# Refining a nanobody against a DUF1127 protein

The starting design is a nanobody (VHH) that rests its three binding loops against a largely helical target, a DUF1127 domain-containing protein from Roseobacteraceae.

Target sequence: MAQALNATTQTLGFADRFAEFRKNLADRWARYRVYQETLAELSHLDDRDLLDLGMSRSQIRQVALEAAYGN

Starting nanobody: QVQLVETGGGLVQAGGSLRLSCAASGSIFRILRMGWFRQAPGKEREFVATISRARGSTYYADSVKGRFTISRDNGKNMVYLQMHSLKPEDTAIYYCAAGYGAILDSPEFVNYWGQGTQVTVSS

Modelled complex:
Amino acid sequence: MAQALNATTQTLGFADRFAEFRKNLADRWARYRVYQETLAELSHLDDRDLLDLGMSRSQIRQVALEAAYGN
Amino acid sequence: QVQLVETGGGLVQAGGSLRLSCAASGSIFRILRMGWFRQAPGKEREFVATISRARGSTYYADSVKGRFTISRDNGKNMVYLQMHSLKPEDTAIYYCAAGYGAILDSPEFVNYWGQGTQVTVSS
């Protein structure tokens, strides 16, 4: 009885760690996608659009980093 | 930093309409993608609508598409959510949200949150 409960507990612990690993990897991919898509969006704006936003092209990379990693 | 303040919540009968407003402080409003999320009791905060910074493109959750309209006024630093054909299922706290990214359909990518405003739809 106790050995079966310990085996069940250890199995759940492994499954929890594996699920957490997969979630962390998915989160890293999602953040990288947000960075890349934000970089692409802002880099394709023309000079008039950037002026209307009050943004210079030199700020684009930092804004994309804040989008993905500053939250 | 940016502060977001929602107004316009309240009690409304099913089939009714409400307009939510979000006032944003700060000089960087124009560079932010703006959106609305909502949280019903016992549920996670869920995406409702977002509007892009440069060209005003909009995107909606399927559950509200055709009934809700997001808009922004960059001159007044305001974001609006016009809600029509309200259902009891729309009852929630509604949050104004802002982010720097091209994607704002998930709470983890929000950079700034408002305090929330209650919307209650009675049957």
């Amino acid at each position: 009885m106790a050995q079966a409960l310990n085996a069940t507990t250890q199995t759940l612990g492994f499954a929890d760690r594996f699920a957490e690993f997969r979630k962390n990897l998915a989160d890293r991919w999602a953040r990288y996608r947000v960075y890349q898509e934000t970089l692409a969006e802002l880099s394709h704006l023309d000079d008039r659009d950037l002026l209307d936003l009050g943004m210079s092209r030199s700020q684009i990379r930092q804004v994309a980093l804040e989008a993905a990693y500053g939250n | 930093q940016v502060q977001l303040v929602e107004t316009g919540g309240g009690l409304v009968q099913a089939g009714g309409s409400l307009r939510l407003s979000c006032a944003a402080s700060g000089s960087i409003f124009r560079i932010l993608r703006m959106g609305w999320f909502r949280q019903a009791p016992g549920k996670e905060r869920e995406f409702v609508a977002t509007i892009s910074r440069a060209r005003g493109s909009t995107y909606y959750a399927d559950s509200v598409k055709g009934r809700f309209t997001i808009s922004r006024d960059n001159g007044k630093n305001m974001v609006y959510l016009q809600m029509h054909s309200l259902k009891p299922e729309d009852t929630a706290i509604y949050y104004c949200a802002a982010g720097y990214g091209a994607i704002l359909d998930s709470p983890e990518f929000v950079n700034y949150w408002g305090q929330g405003t209650q919307v209650t739809v009675s049957s």

All structures and binding effects described here are predicted by computation, and none has been measured in a laboratory. Residues are numbered sequentially along each chain, not by an antibody scheme.

In CDR3, Phe109 lies against target Ala30, Arg31 and Val34, while Ala102 and Ile103 follow that helix as far as target Glu41. The nanobody's Tyr100 and Asn111 meet another helix around target Glu66. In CDR2, Arg53 forms a salt bridge with target Glu41, and Ala54 touches target Leu45. From CDR1, Arg30 and Ile31 lean on target Leu53.

Each variant makes substitutions in the parent, the best nanobody so far, and is compared with it.

## 1. Positions 30 and 108

With lysine in place of Arg30 and tyrosine in place of Glu108, the variant is far inferior by the score. In the parent, Arg30 rests on target Leu53, and Glu108 grazes target Arg31 and Asn71. Lysine keeps the positive charge, whereas tyrosine trades an acid for a bulky ring. No reliable binding pose emerges, and neither substitution can be blamed alone.

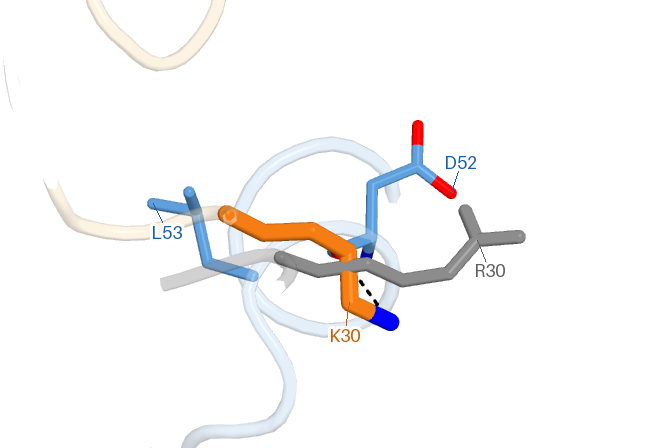
Lysine in place of Arg30 near target Asp52 and Leu53, with the old side chain gray, the new one orange and target residues blue. Dashes in these pictures mark polar contacts in a single prediction; the text counts only contacts that most of the models share.

## 2. Position 111

Leucine in place of Asn111 is far inferior by the score. The asparagine hydrogen-bonds to the backbone of target Glu66, which leucine's side chain cannot do despite its similar size. Losing that bond may be why the variant has no dependable placement on the target.

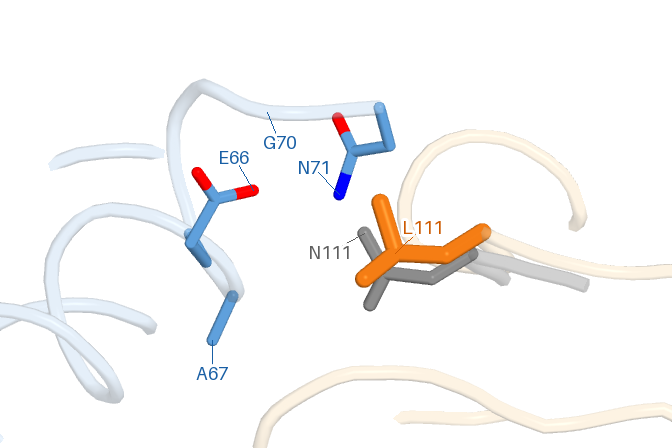
Leucine in place of Asn111, overlaid on the parent's pose beside target Glu66, Ala67 and Asn71.

## 3. Position 109

Putting leucine in place of Phe109 gives a greatly inferior score. The parent's ring covers target Ala30, Arg31 and Val34. Leucine is also hydrophobic, but it is smaller and lacks a flat face, so it probably covers this patch less well. Its own contacts are too uncertain to read.

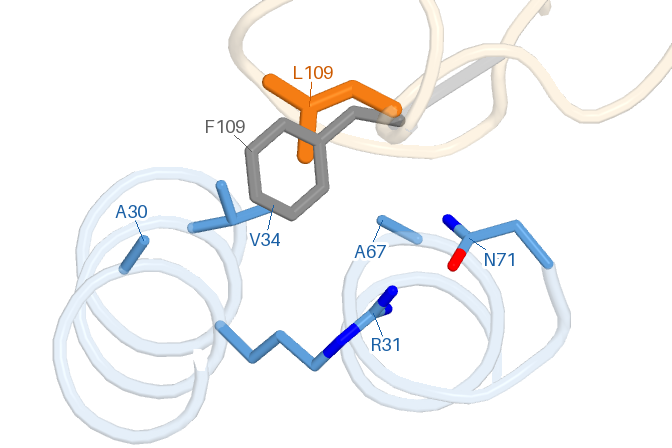
Leucine in place of Phe109, overlaid on the parent's pose beside target Ala30, Arg31 and Val34.

## 4. Positions 53 and 102

Threonine in place of Arg53, with lysine in place of Ala102, is far inferior by the score. Arg53 pairs with target Glu41 and lies along target Leu42 and Leu53. Ala102 fits against target Glu37, Thr38 and Glu41, with a backbone hydrogen bond to Thr38. Threonine may be too short for one site, or lysine too long for the other, but there is no trustworthy pose to check.

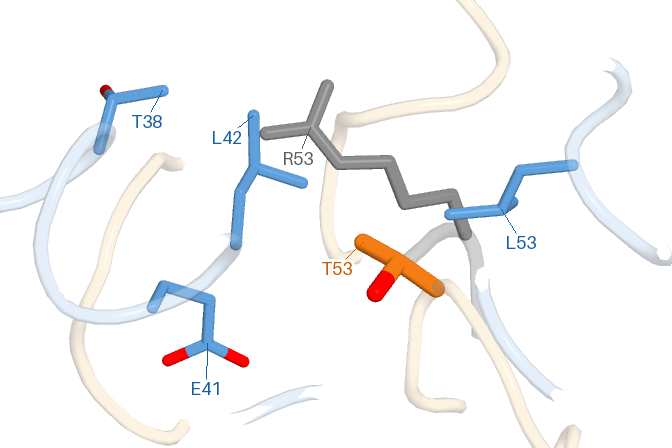
Threonine in place of Arg53, near target Glu41, Leu42 and Leu53.

## 5. Position 53

By the score, glycine in place of Arg53 is greatly inferior. Glycine removes both the charge that meets target Glu41 and the carbon chain that touches the target leucines, while making the loop more flexible. The binding pose becomes uncertain, suggesting that this parent depends on the arginine.

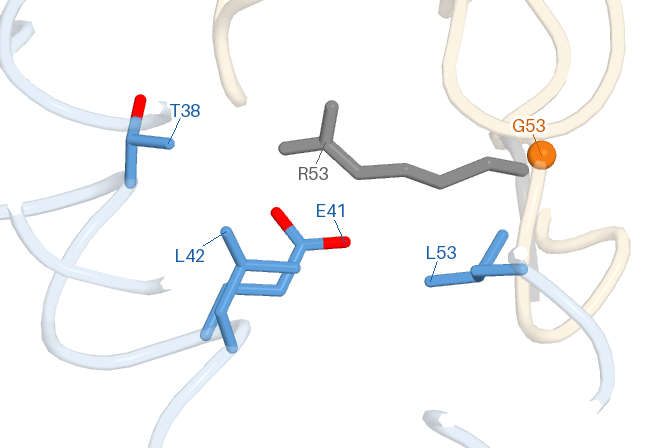
Glycine in place of Arg53, near target Thr38, Glu41, Leu42 and Leu53.

## 6. Positions 100 and 109

This variant has serine in place of Tyr100 and tyrosine in place of Phe109, and its score is far inferior. Tyr100 lies across target Val63, Glu66 and Ala67, a surface that serine is probably too small to cover. Tyrosine at 109 brings a hydroxyl to the largely nonpolar patch around target Val34. Either change could explain why no clear pose is found.

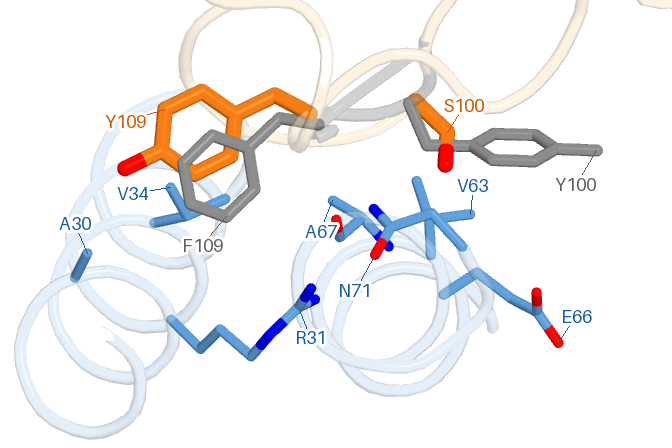
Serine in place of Tyr100 and tyrosine in place of Phe109, overlaid on the parent's pose near target Val34, Val63 and Ala67.

## 7. Position 111

Tyrosine in place of Asn111 proves far inferior by the score. Although tyrosine can form hydrogen bonds, its hydroxyl sits much farther out than the amide that reaches the backbone of target Glu66. As with leucine, the pose is unresolved, so this parent seems to need asparagine's particular length and polarity.

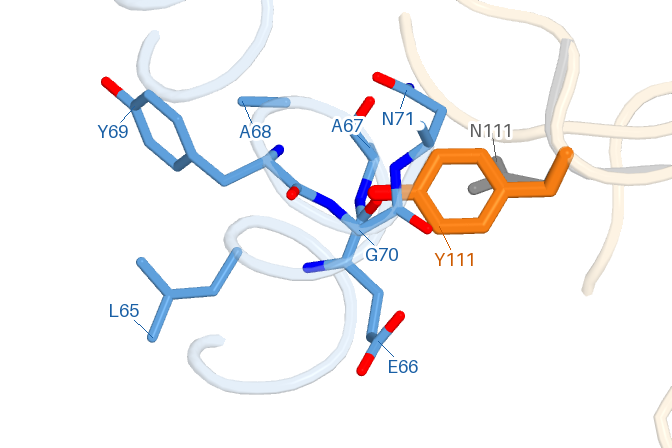
Tyrosine in place of Asn111, overlaid on the parent's pose along target Leu65 to Asn71.

## 8. Positions 100 and 103

Lysine in place of Tyr100 and valine in place of Ile103 leave the variant greatly inferior by the score. Lysine might pair with target Glu66, but it also brings charge toward nonpolar target Val63 and Ala67, where the ring sits. Valine shortens the side chain touching target Val34 and Glu37. Both could weaken packing, though the modelled complex is too uncertain to show it.

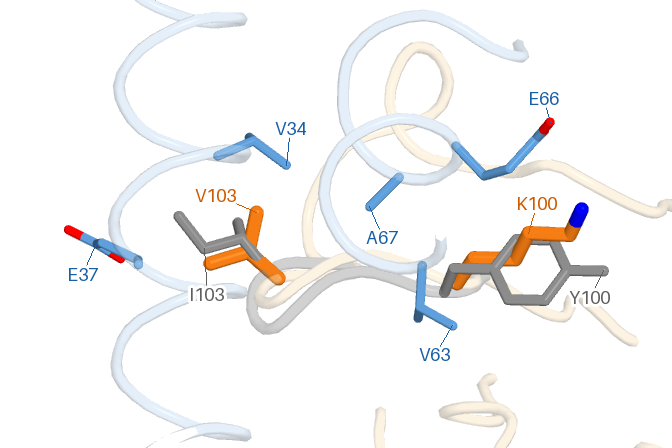
Lysine in place of Tyr100 and valine in place of Ile103, overlaid on the parent's pose near target Val34, Glu37 and Glu66.

## 9. Positions 30 and 108

With glutamine in place of both Arg30 and Glu108, the variant is superior by the score. Gln30 keeps the contact with target Leu53, and Gln108 brushes target Asp27, Ala30, Arg31 and Asn71. Elsewhere, the nanobody's Arg33 gains a salt bridge with target Glu41, while its Ile31 and Ile103 draw back from target Met55 and Glu37, respectively.

Removing a negative charge near target Asp27 may help, as may the new salt bridge, but the two substitutions cannot be judged separately. Both are carried into the new parent.

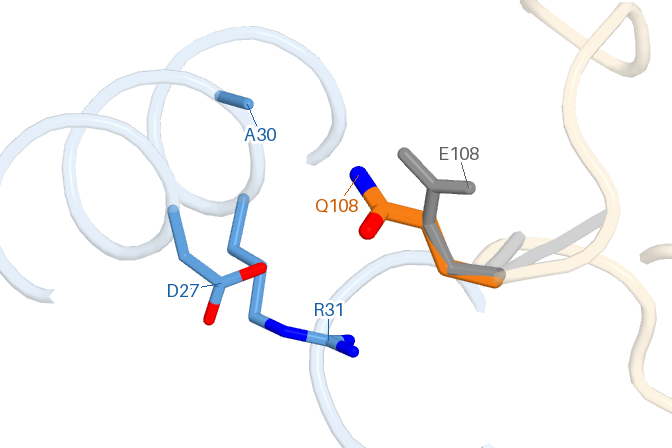
Glutamine in place of Glu108, near target Asp27, Ala30 and Arg31.

## 10. Position 100

Isoleucine in place of Tyr100 is far inferior by the score. A shorter, branched side chain replaces the ring spanning target Val63, Glu66 and Ala67, and no convincing pose results. In this parent, hydrophobic character alone appears insufficient here.

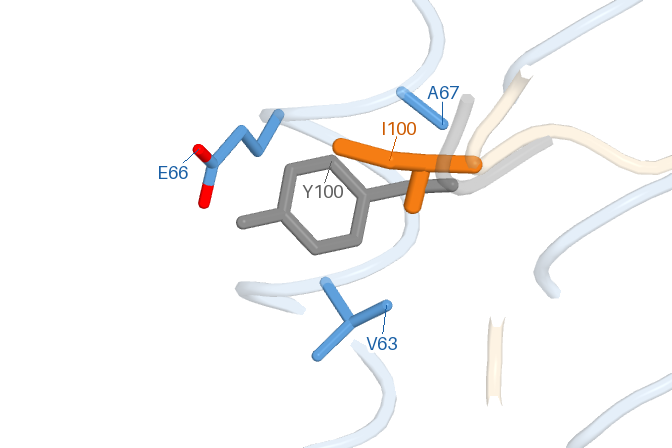
Isoleucine in place of Tyr100, beside target Val63, Glu66 and Ala67.

## 11. Positions 102 and 111

Valine in place of Ala102, with aspartate in place of Asn111, gives a greatly inferior score. Valine may crowd the close fit against target Glu37, Thr38 and Glu41. Aspartate cannot donate asparagine's hydrogen bond to the backbone of target Glu66, and it adds negative charge near that acid. Without a reliable pose, both explanations remain open.

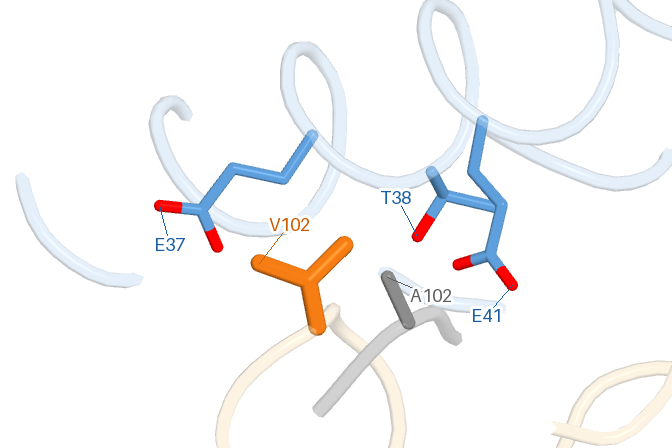
Valine in place of Ala102, beside target Glu37, Thr38 and Glu41.

## 12. Positions 101 and 109

The variant with serine in place of Gly101 and leucine in place of Phe109 is far inferior by the score. Gly101 only skims the target near Thr38 and Ala67, while Phe109 covers the patch around target Val34. The new contacts cannot be established. Leucine alone was costly in variant 3, so this result says little about serine.

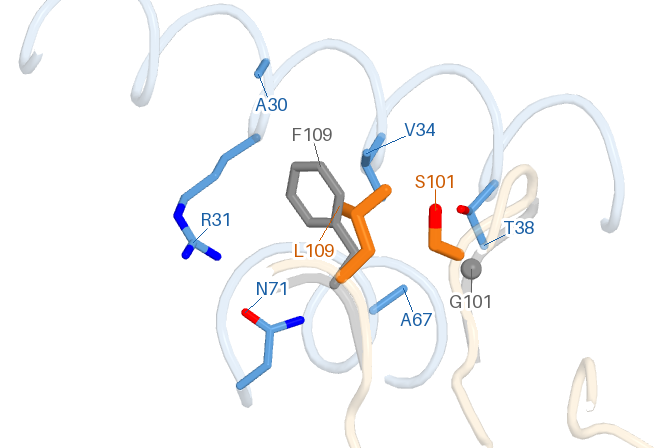
Serine in place of Gly101 and leucine in place of Phe109, overlaid on the parent's pose near target Val34, Thr38 and Ala67.

## 13. Positions 100 and 103

By the score, tryptophan in place of Tyr100 together with leucine in place of Ile103 is greatly inferior. The larger ring may fit poorly against target Val63, Glu66 and Ala67. Ile103 makes only glancing contact with target Arg33 and Glu37 in this parent, but different branching could alter its loop. The variant cannot be placed with confidence.

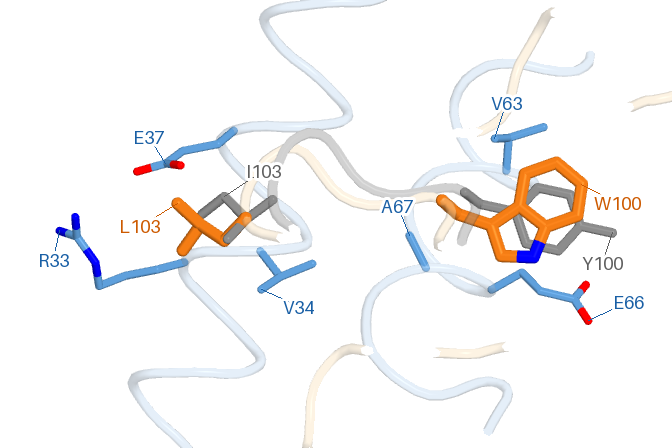
Tryptophan in place of Tyr100 and leucine in place of Ile103, near target Arg33, Glu37, Val63 and Glu66.

## 14. Positions 29 and 100

Lysine in place of Phe29 and isoleucine in place of Tyr100 make the variant superior by the score. Phe29 has no consistent target contact, whereas Lys29 touches target Gly54. Ile100 keeps contact with target Glu66 and Ala67 but gives up Val63.

The whole nanobody shifts. Its Leu32 now rests on target Glu41 and Leu42, and its Ser52 hydrogen-bonds to Glu41. The salt bridge from nanobody Arg53 and the hydrogen bond from nanobody Asn111 both disappear.

Only Lys29 distinguishes this design from variant 10, so it makes the difference when isoleucine is present, perhaps by favoring a pose that suits the shorter side chain. Its effect alone is untested. Both substitutions pass to the new parent.

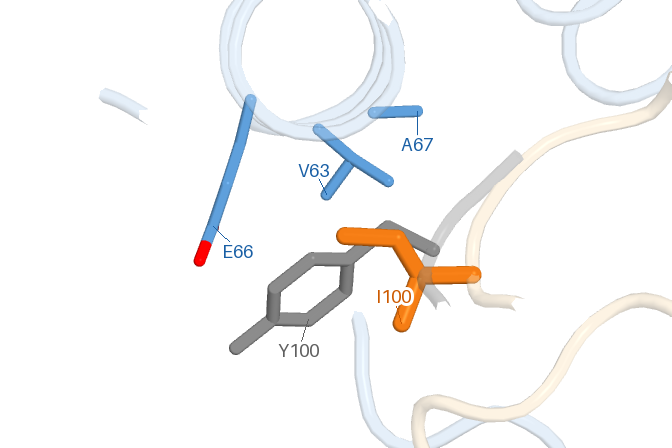
Isoleucine in place of Tyr100, with target Val63, Glu66 and Ala67.

## 15. Positions 33 and 101

With tyrosine in place of Arg33 and threonine in place of Gly101, the score is far inferior. Neutral tyrosine cannot keep the nanobody's salt bridge to target Glu41. Threonine adds bulk where glycine passes target Thr38 and Ala67, and it restricts the backbone. Either could account for the lack of a well-defined pose.

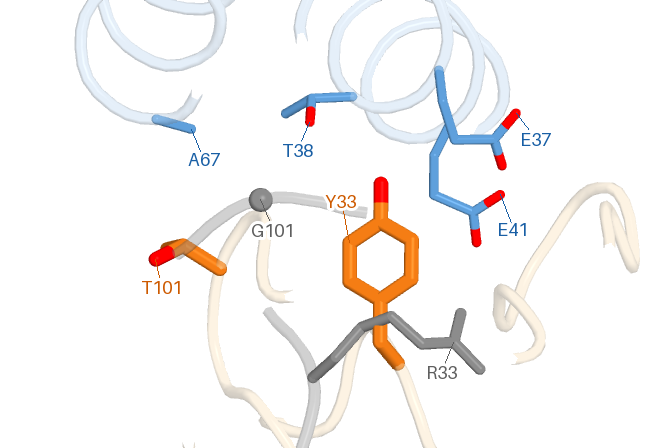
Tyrosine in place of nanobody Arg33 and threonine in place of Gly101, near target Thr38, Glu41 and Ala67.

## 16. Positions 32 and 55

Serine in place of Leu32, with histidine in place of Arg55, is greatly inferior by the score. Serine offers little of the nonpolar surface that Leu32 sets against target Glu41 and Leu42. Arg55 lies on target Leu45 and hydrogen-bonds to the backbone of target His44, which the shorter histidine may not reach. The resulting pose is too doubtful to separate these effects.

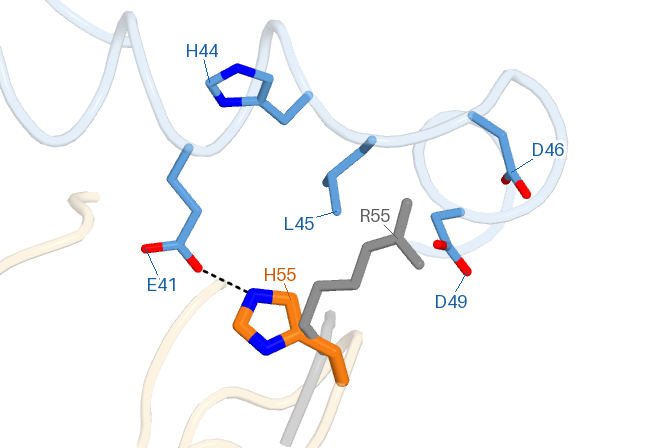
Histidine in place of Arg55, near target His44, Leu45 and Asp49.

## 17. Positions 32 and 109

This variant carries lysine in place of Leu32 and leucine in place of Phe109, and it is inferior by the score. Lys32 touches target Leu42 and Leu53 instead of Glu41 and Leu42. Leu109 retains target Val34 but loses Ala30, and nanobody Ser52 no longer bonds to target Glu41.

Leucine at 109 is thus compatible with a defined pose in this setting. Its reduced coverage, the lost bond and a charge placed among leucines may all contribute to the decline.

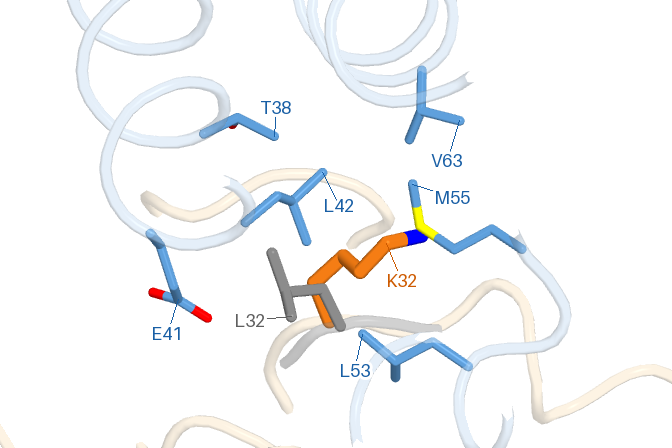
Lysine in place of Leu32, near target Glu41, Leu42 and Leu53.

## 18. Position 104

Serine in place of Leu104 is superior by the score. Neither residue makes lasting contact with the target. Nearby, nanobody Gln108 gains a backbone hydrogen bond with target Asn71, while Ala102 loses its packing against target Thr38, and Ile103 against target Arg33 and Val34.

These contacts do not clearly explain the gain, although a small polar residue may suit an exposed loop position. The substitution is kept.

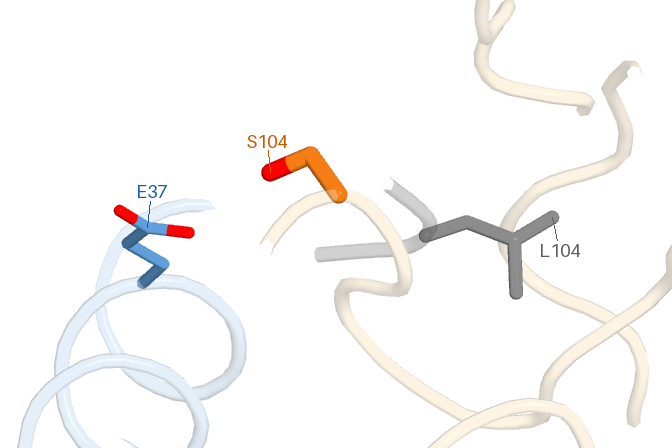
Serine in place of Leu104, shown with target Glu37.

## The resulting design

Variant 18 is the best design overall: QVQLVETGGGLVQAGGSLRLSCAASGSIKQILRMGWFRQAPGKEREFVATISRARGSTYYADSVKGRFTISRDNGKNMVYLQMHSLKPEDTAIYYCAAGIGAISDSPQFVNYWGQGTQVTVSS

It carries Lys29, Gln30, Ile100, Ser104 and Gln108. By the score it is far superior to the starting design, though its interface is predicted with only moderate confidence.

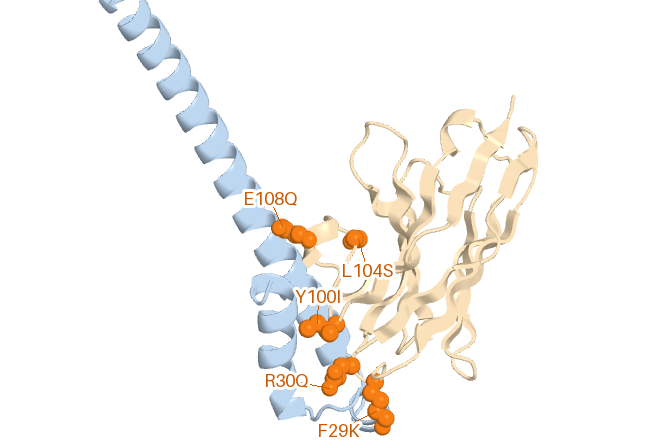
The whole final complex, with the target pale blue, the nanobody pale orange and side chains that differ from the start as orange spheres.

## What this target wants from a binder

The predictions favor surrounding target Glu41 with complementary groups: a positive charge from nanobody Arg33, a hydrogen bond from Ser52, and nonpolar surface from Leu32, which also covers target Leu42. Alongside, nanobody Ala54 and Arg55 rest on target Leu45, and the long arginine pairs with target Asp49.

In CDR3, they favor phenylalanine at 109 over target Ala30, Arg31 and Val34, and a small residue at 102, with its backbone hydrogen bond to target Thr38. Neutral, polar Gln108 bonds to target Asp27 and Asn71. Position 100 needs hydrophobic surface against target Glu66 and Ala67, shaped to suit the pose: tyrosine initially, isoleucine when Lys29 accompanies it. Nanobody Asp105 pairs with target Arg33 and touches Val34, although it sits near the like charge of target Glu37. Away from direct contact, serine is preferred to leucine at 104.

The predictions argue against shrinking Phe109 and, in the starting pose, against removing the side chain of Arg53 or the amide of Asn111. Added bulk at 101 or 102 and polar residues at 32 also look unfavorable, though these were tried only alongside other substitutions. Each preference is best rechecked whenever the modelled pose moves.